User: The target is a YgiT-type zinc finger domain-containing protein from Campylobacterota: MQISMTKCPICNGIKELSSVTFTVDLGTNLIVVRNTPAMVCSSCGEEWINDETSESLEQVVLEAKAKNRMIEVVDFVLENVA

The starting antibody Fv is: VH: EVQLVESGGGLVQPGGSLRLSCAASGFLLIFRYIHWVRQAPGKGLEWVAAIHTIFGVKYYADSVKGRFTISADTSKNTAYLQMNSLRAEDTAVYYCSRLLSSGGFDVWGQGTLVTVSS VL: DIQMTQSPSSLSASVGDRVTITCRASQDIYIDLAWYQQKPGKAPKLLIYSADTLHSGVPSRFSGSRSGTDFTLTISSLQPEDFATYYCQQSLELPYTFGQGTKVEIK

This is the structural model for those sequences.
């Protein structure tokens, strides 16, 4: 069932759960999101973010733009749980 | 209102170049996987290229490798396909599409026609 | 590369018919298969992903199933708006590949 979640489509290696930090430059805002969950292929290094994580990152960016903060460093928080 | 809109198609001679654009709205392209898929007239679908936007990693079908370059401008929420050294067999409607982590293409643009003809 | 072979290449059916389209992968792709519908002049539309999961907004008359490397799209009661070409697509590994399509025509 979950082989496709652990199989890297690039090199057929194994993806492993990890945390990544990334920087989003919006021109008017710079946002750093730490501790973002991602699957990282141990063989080729390709990084994969699932749909729920992507949606949460979008909310972080939209909130930062609405608050008009020039620089923001946040930890990732999953926003799709009621 | 999740939407992708392609533009930049047209008529070009063999050996020529075109740049296609894929503008996204209703979601942020930086966190998604954007692919180009093409369809020759009366034919099926063929995967062309992909960009994993947050990490900048790019992939190409063998048939276009070395001639096509995918890119993205995250500040404009737009992906691009630069097509060089065009051949008659590149004639197709070009779609950009968003890939779900489950592996399905859930959002497609309307397509832009590229015709490569002498 | 993984080849996806669809059958039949075309079929004729009446409104209300049960329609079955099959797709065979050249190697094990587990459940990494999607189905699309495409009408003339339009982009493909996702119907099913992960072999049997119905995409949001797709009518429940569409279903998918898997037996090994054989995958099936079923339309339980064909409607006038279902006349289209259908494609399968594997998402296990690059290059992602599509079946050659199955055209469903009204008869």
């Amino acid at each position: 069932m979950q082989i496709s979640m652990t199989k890297c489509p690039i090199c057929n290696g194994i993806k492993e759960l990890s945390s990544v930090t990334f920087t989003v430059d919006l021109g008017t805002n710079l946002i750093v999101v730490r501790n973002t969950p991602a699957m990282v292929c141990s063989s080729c290094g390709e990084e994969w973010i699932n749909d729920e994580t992507s949606e949460s990152l979008e909310q972080v960016v939209l909130e930062a733009k609405a608050k008009n903060r020039m620089i923001e460093v946040v930890d990732f928080v999953l926003e799709n749980v009621a | 209102e999740v939407q992708l809109v392609e533009s930049g198609g047209g008529l070009v001679q063999p050996g020529g170049s075109l740049r296609l654009s894929c503008a996204a709205s209703g979601f942020l392209l930086i966190f998604r996987y954007i692919h180009w898929v093409r369809q020759a007239p009366g034919k099926g679908l063929e995967w062309v290229a992909a960009i994993h936007t947050i990490f900048g990693v790019k992939y190409y079908a063998d048939s276009v490798k070395g001639r096509f370059t995918i890119s993205a401008d995250t500040s404009k929420n737009t992906a691009y396909l630069q097509m060089n050294s065009l051949r008659a067999e590149d004639t197709a409607v070009y779609y950009c599409s968003r890939l779900l982590s489950s592996g399905g293409f859930d959002v497609w643009g309307q397509g832009t026609l590229v015709t490569v003809s002498s | 590369d993984i080849q996806m072979t669809q059958s039949p290449s075309s079929l004729s059916a009446s409104v209300g018919d049960r329609v079955t389209i099959t797709c065979r992968a050249s190697q094990d792709i587990y459940i990494d298969l999607a189905w699309y519908q495409q009408k003339p002049g339009k982009a493909p539309k996702l119907l099913i992903y992960s072999a049997d999961t119905l995409h949001s907004g797709v009518p429940s008359r569409f279903s998918g199933s898997r037996s090994g490397t054989d995958f099936t799209l079923t339309i339980s009661s064909l409607q006038p708006e279902d006349f289209a070409t259908y494609y399968c697509q594997q998402s296990l590994e690059l290059p992602y590949t599509f079946g050659q399509g199955t055209k469903v025509e009204i008869k």

Where do they meet?

Advisor: These structures and outcomes are computed predictions, not measurements, and real binding may differ. Numbering is sequential along each chain; antibody residues carry VH or VL, and the rest are the target's.

VH covers the helix from D51 to V61 and the strands around F22 and W48. VL meets the stretch from I3 to I10.

User: What happens with VH F27L and VH F55V?

Advisor: VH F27 grazes E58, while VH F55 rests against E47 and I49. The mutant ranks worse. Leucine still grazes E58 and VL I31 gains Q2, but valine misses I49, a hydrophobic loss that may explain the drop.

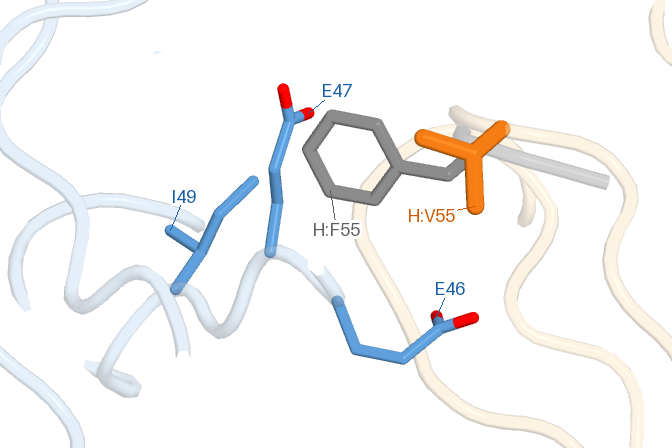
VH F55V beside E46, E47 and I49, with the old side chain gray, the new orange and target residues blue. The close-ups each come from a single predicted structure, whose polar contacts are dashed; the text counts only contacts that most of the models share.

User: And VH L28V, VH F31Y and VH Y59L?

Advisor: VH L28 touches E58 and V61, VH F31 nestles between V24 and the helix, and VH Y59 touches I10 and hydrogen-bonds E46. This comes out far behind in the prediction. No reliable pose emerges, so contacts cannot explain why.

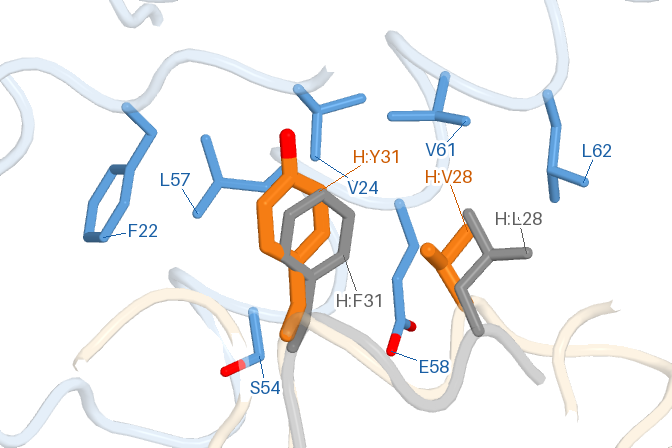
VH F31Y and VH L28V near V24, L57, E58 and V61.

User: What about VH L28D, VH F31I and VH R32Y?

Advisor: All three CDR-H1 residues meet the helix, with VH R32 forming salt bridges to D51 and E58. The mutant ranks far worse. Its placement is uncertain, but adding an acid and removing arginine plausibly suits this acidic helix poorly.

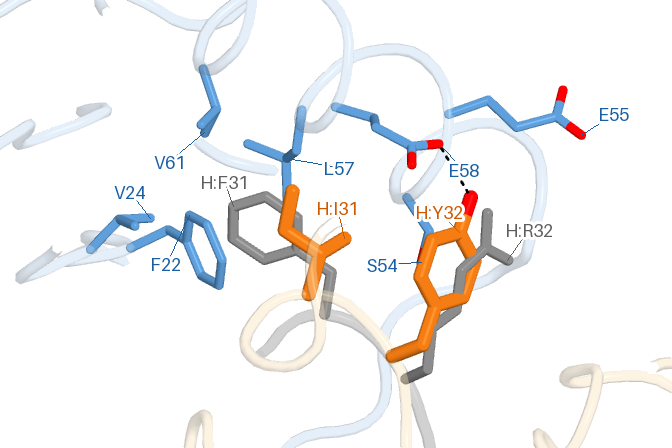
VH F31I and VH R32Y near V24, S54, E55 and E58.

User: VH V57S with VL E93S?

Advisor: VH V57 lies against E46; VL E93 touches P9 and pairs with K7's charge. This pair comes out ahead and becomes the parent. VH S57 hydrogen-bonds E46, while VL S93 keeps P9 without the salt bridge. A polar partner for E46 may outweigh that loss, though neither substitution is isolated.

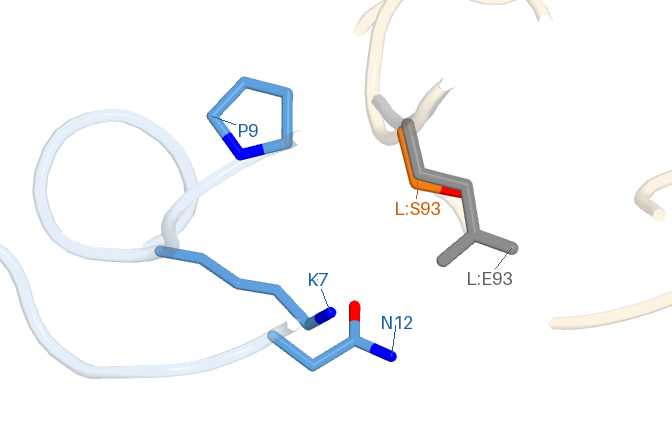
VL E93S beside K7, P9 and N12.

User: How do VH F31W and VH S57N fare?

Advisor: VH F31 contacts V24, S54, L57, E58 and V61, and VH S57 bonds to E46. They fall far behind the parent. Tryptophan adds F22 and asparagine retains the E46 bond, but VH H52 loses its own. Either larger side chain might disturb the fit.

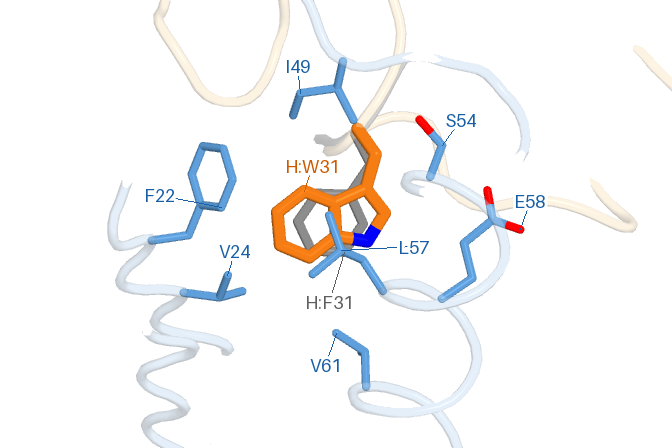
VH F31W among F22, V24, L57 and V61.

User: Take VH Y33E, VH H52Q and VL L92S.

Advisor: VH Y33 touches W48 and bonds to I49's backbone, VH H52 bonds to E46, and VL L92 leans on K7. The mutant ranks better, and all three carry forward. VH E33 keeps W48, VH Q52 touches W48 and bonds to E47's backbone, and VL S92 hydrogen-bonds K7. VH F55 and VH Y59 also gain packing, so the combination may seat this strand more snugly.

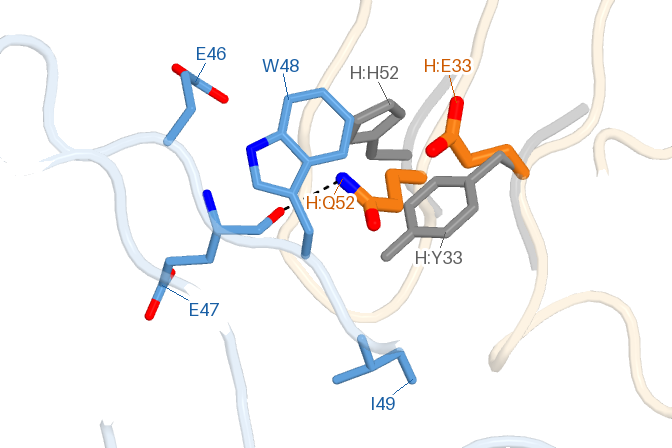
VH H52Q and VH Y33E along E46, E47, W48 and I49.

User: VH I54F and VL D32N?

Advisor: VH I54 sits against F22, and VL D32 brushes S4. The prediction puts this behind the parent. Phenylalanine extends to T23 and V24 and asparagine brushes M5, but VH Y59 loses its packing against E46. The added bulk may shift CDR-H2.

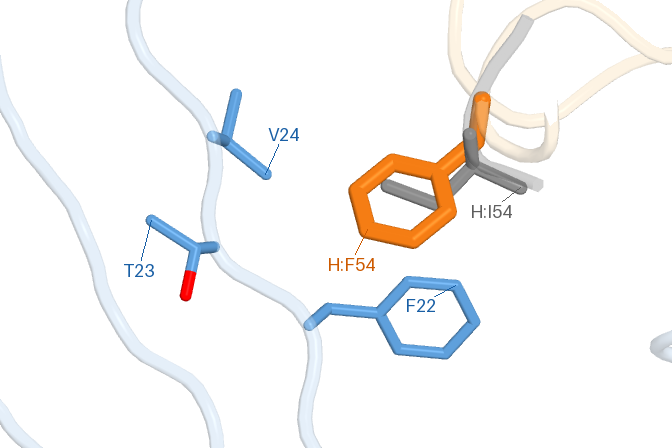
VH I54F beside F22, T23 and V24.

User: What of VH F27M, VH R32K and VH E33L?

Advisor: VH F27 skims E58, VH R32 bridges D51 and E58, and VH E33 touches W48. The result ranks worse. Methionine and leucine preserve those contacts; lysine pairs with E58 and bonds to S54 but loses D51. Arginine's broader charged group probably spans the acids better.

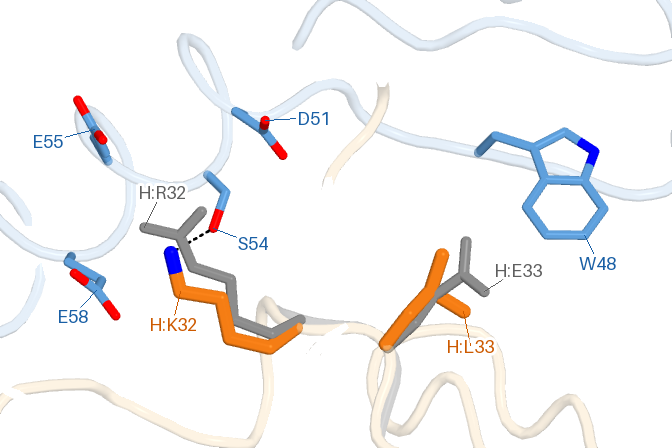
VH R32K and VH E33L near W48, D51, S54 and E58.

User: VH R32T, VH Y59F and VL Y30V?

Advisor: The originals supply, respectively, the helix salt bridges, a hydrogen bond to E46, and contact with I3. This mutant lands far behind. All those interactions vanish, although VH F59 still touches I10 and E46. New packing elsewhere apparently cannot compensate, and no single substitution can be blamed.

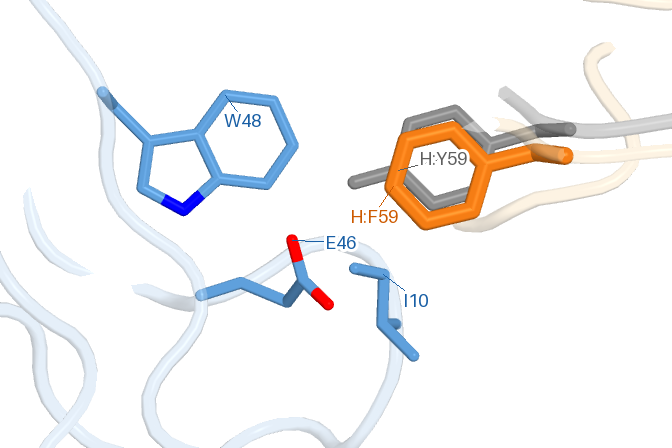
VH Y59F beside I10, E46 and W48.

User: How about VH I30L with VH S101D?

Advisor: VH I30 touches V24; VH S101, in CDR-H3, touches N50 and hydrogen-bonds D51. The ranking hardly moves, so the parent stays. Leucine keeps V24. Aspartate keeps the bonds involving backbone and packs against D51, but like charges may offset that. VH T74 loses D25, and VL Y96 loses P9.

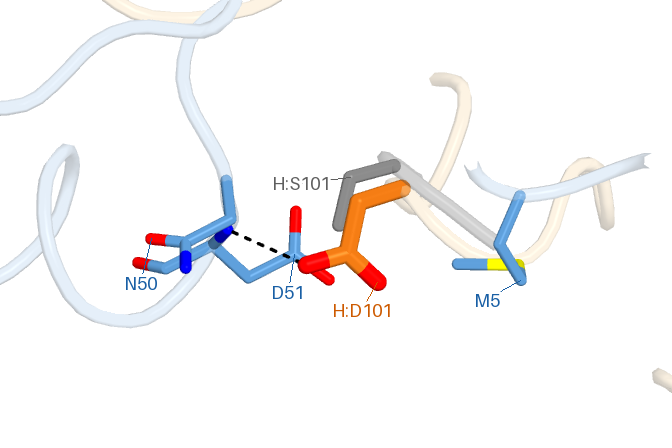
VH S101D near M5, N50 and D51.

User: Suppose VH S101D comes with VL T53N instead.

Advisor: VH S101 bonds to D51, whereas VL T53 has no lasting contact. This ranks about level with the parent. Asparagine also stays free of the target, suggesting that aspartate beside D51 is roughly neutral by itself.

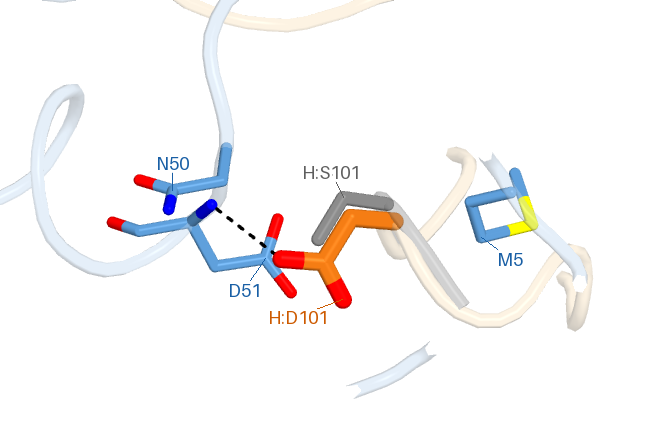
VH S101D with N50 and D51.

User: And VH S101D with VL Y30D?

Advisor: Alongside the serine facing D51, this replaces the tyrosine touching I3. There is little change in rank. VH D101 sits as before and VL D30 loses I3, so that contact looks dispensable.

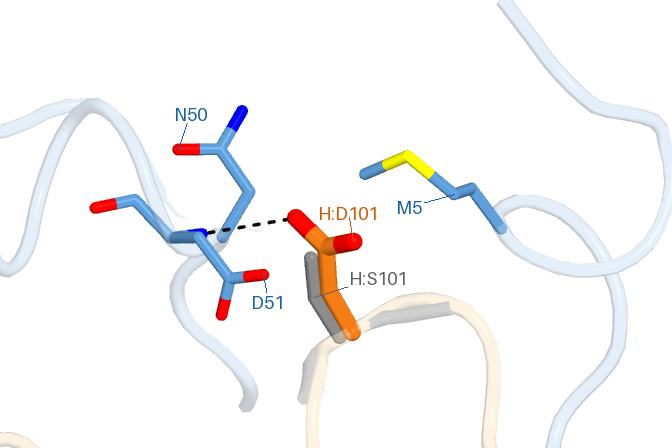
VH S101D facing N50 and D51.

User: VH L28G, VH S102P and VL Y30W?

Advisor: VH L28 lies on E58 and V61, VH S102 makes no consistent contact, and VL Y30 touches I3. The mutant comes out behind. Glycine keeps only the backbone bond to E58, proline stays unengaged, and tryptophan skims S4. VH F31 loses some packing and VH R32 trades E58 for E55, so leucine may help position CDR-H1.

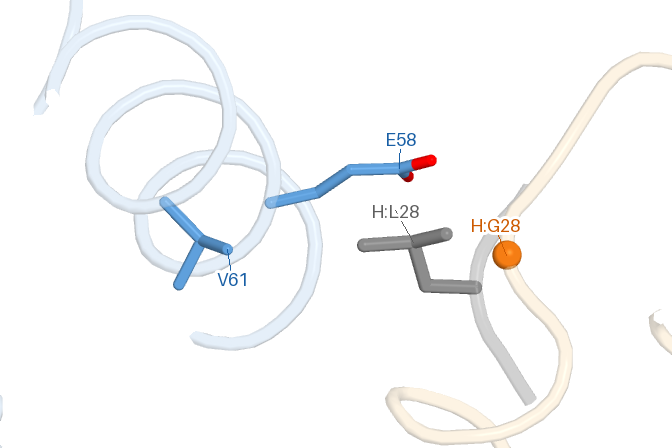
VH L28G beside E58 and V61.

User: What do VH K58T, VH S101D and VL T53N do?

Advisor: Of the originals, only VH S101 steadily engages the target, at N50 and D51. The prediction is essentially a tie. Aspartate again sits by D51, and the others probably matter little because they remain out of contact.

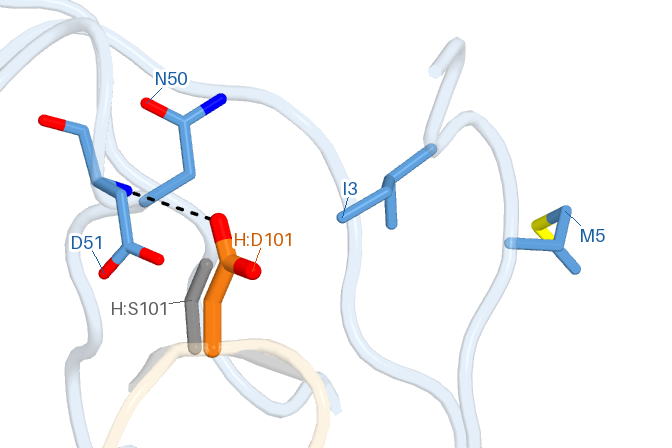
VH S101D near I3, M5, N50 and D51.

User: VH S101D, VL D32N and VL H55Y?

Advisor: VH S101 bonds to D51, VL D32 grazes S4, and VL H55 has no stable partner. This ranks much like the parent, which is kept. Aspartate behaves as before, neither new VL residue holds a contact, and VH E33 gains a hydrogen bond to W48 without evident benefit.

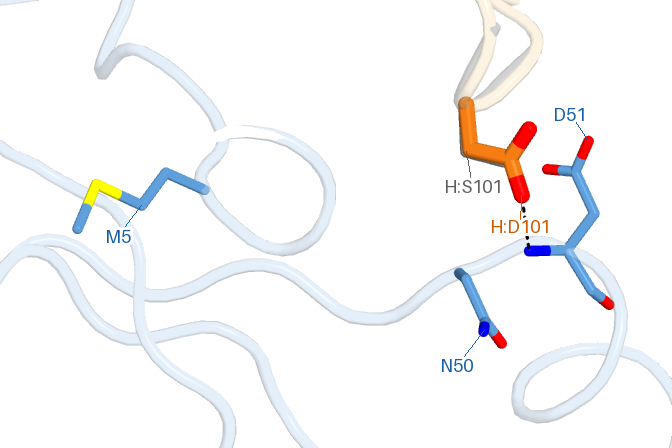
VH S101D alongside M5, N50 and D51.

User: Which design is best overall?

Advisor: The one carrying VH Y33E, VH H52Q, VH V57S, VL L92S and VL E93S: VH: EVQLVESGGGLVQPGGSLRLSCAASGFLLIFREIHWVRQAPGKGLEWVAAIQTIFGSKYYADSVKGRFTISADTSKNTAYLQMNSLRAEDTAVYYCSRLLSSGGFDVWGQGTLVTVSS VL: DIQMTQSPSSLSASVGDRVTITCRASQDIYIDLAWYQQKPGKAPKLLIYSADTLHSGVPSRFSGSRSGTDFTLTISSLQPEDFATYYCQQSSSLPYTFGQGTKVEIK

It ranks better than the start, with moderate confidence in its predicted interface.

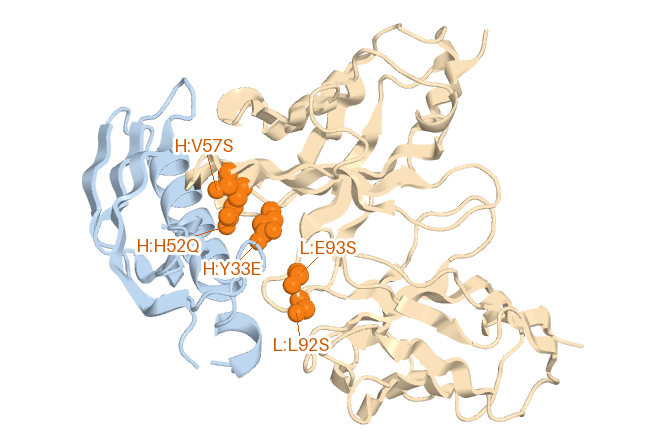
The final complex, with the target pale blue, the binder pale orange and substituted side chains as orange spheres.

User: What does this target want from a binder?

Advisor: At the helix, the predictions favor hydrophobic VH L28, aromatic VH F31, and VH R32 spanning D51 and E58. Along the strands, they favor VH I54 on F22, VH F55 reaching I49, and VH Y59 bonding to E46. They also prefer polar VH E33, VH Q52 and VH S57 around E46 to W48, and serines at VL 92 and 93 beside K7. These preferences are inferred from grouped substitutions.

Aspartate is tolerated at VH 101 and VL 30. The predictions argue against shrinking VH 28 or 55, replacing VH R32, or enlarging VH 31 or 54, even when the larger side chain reaches more of the target.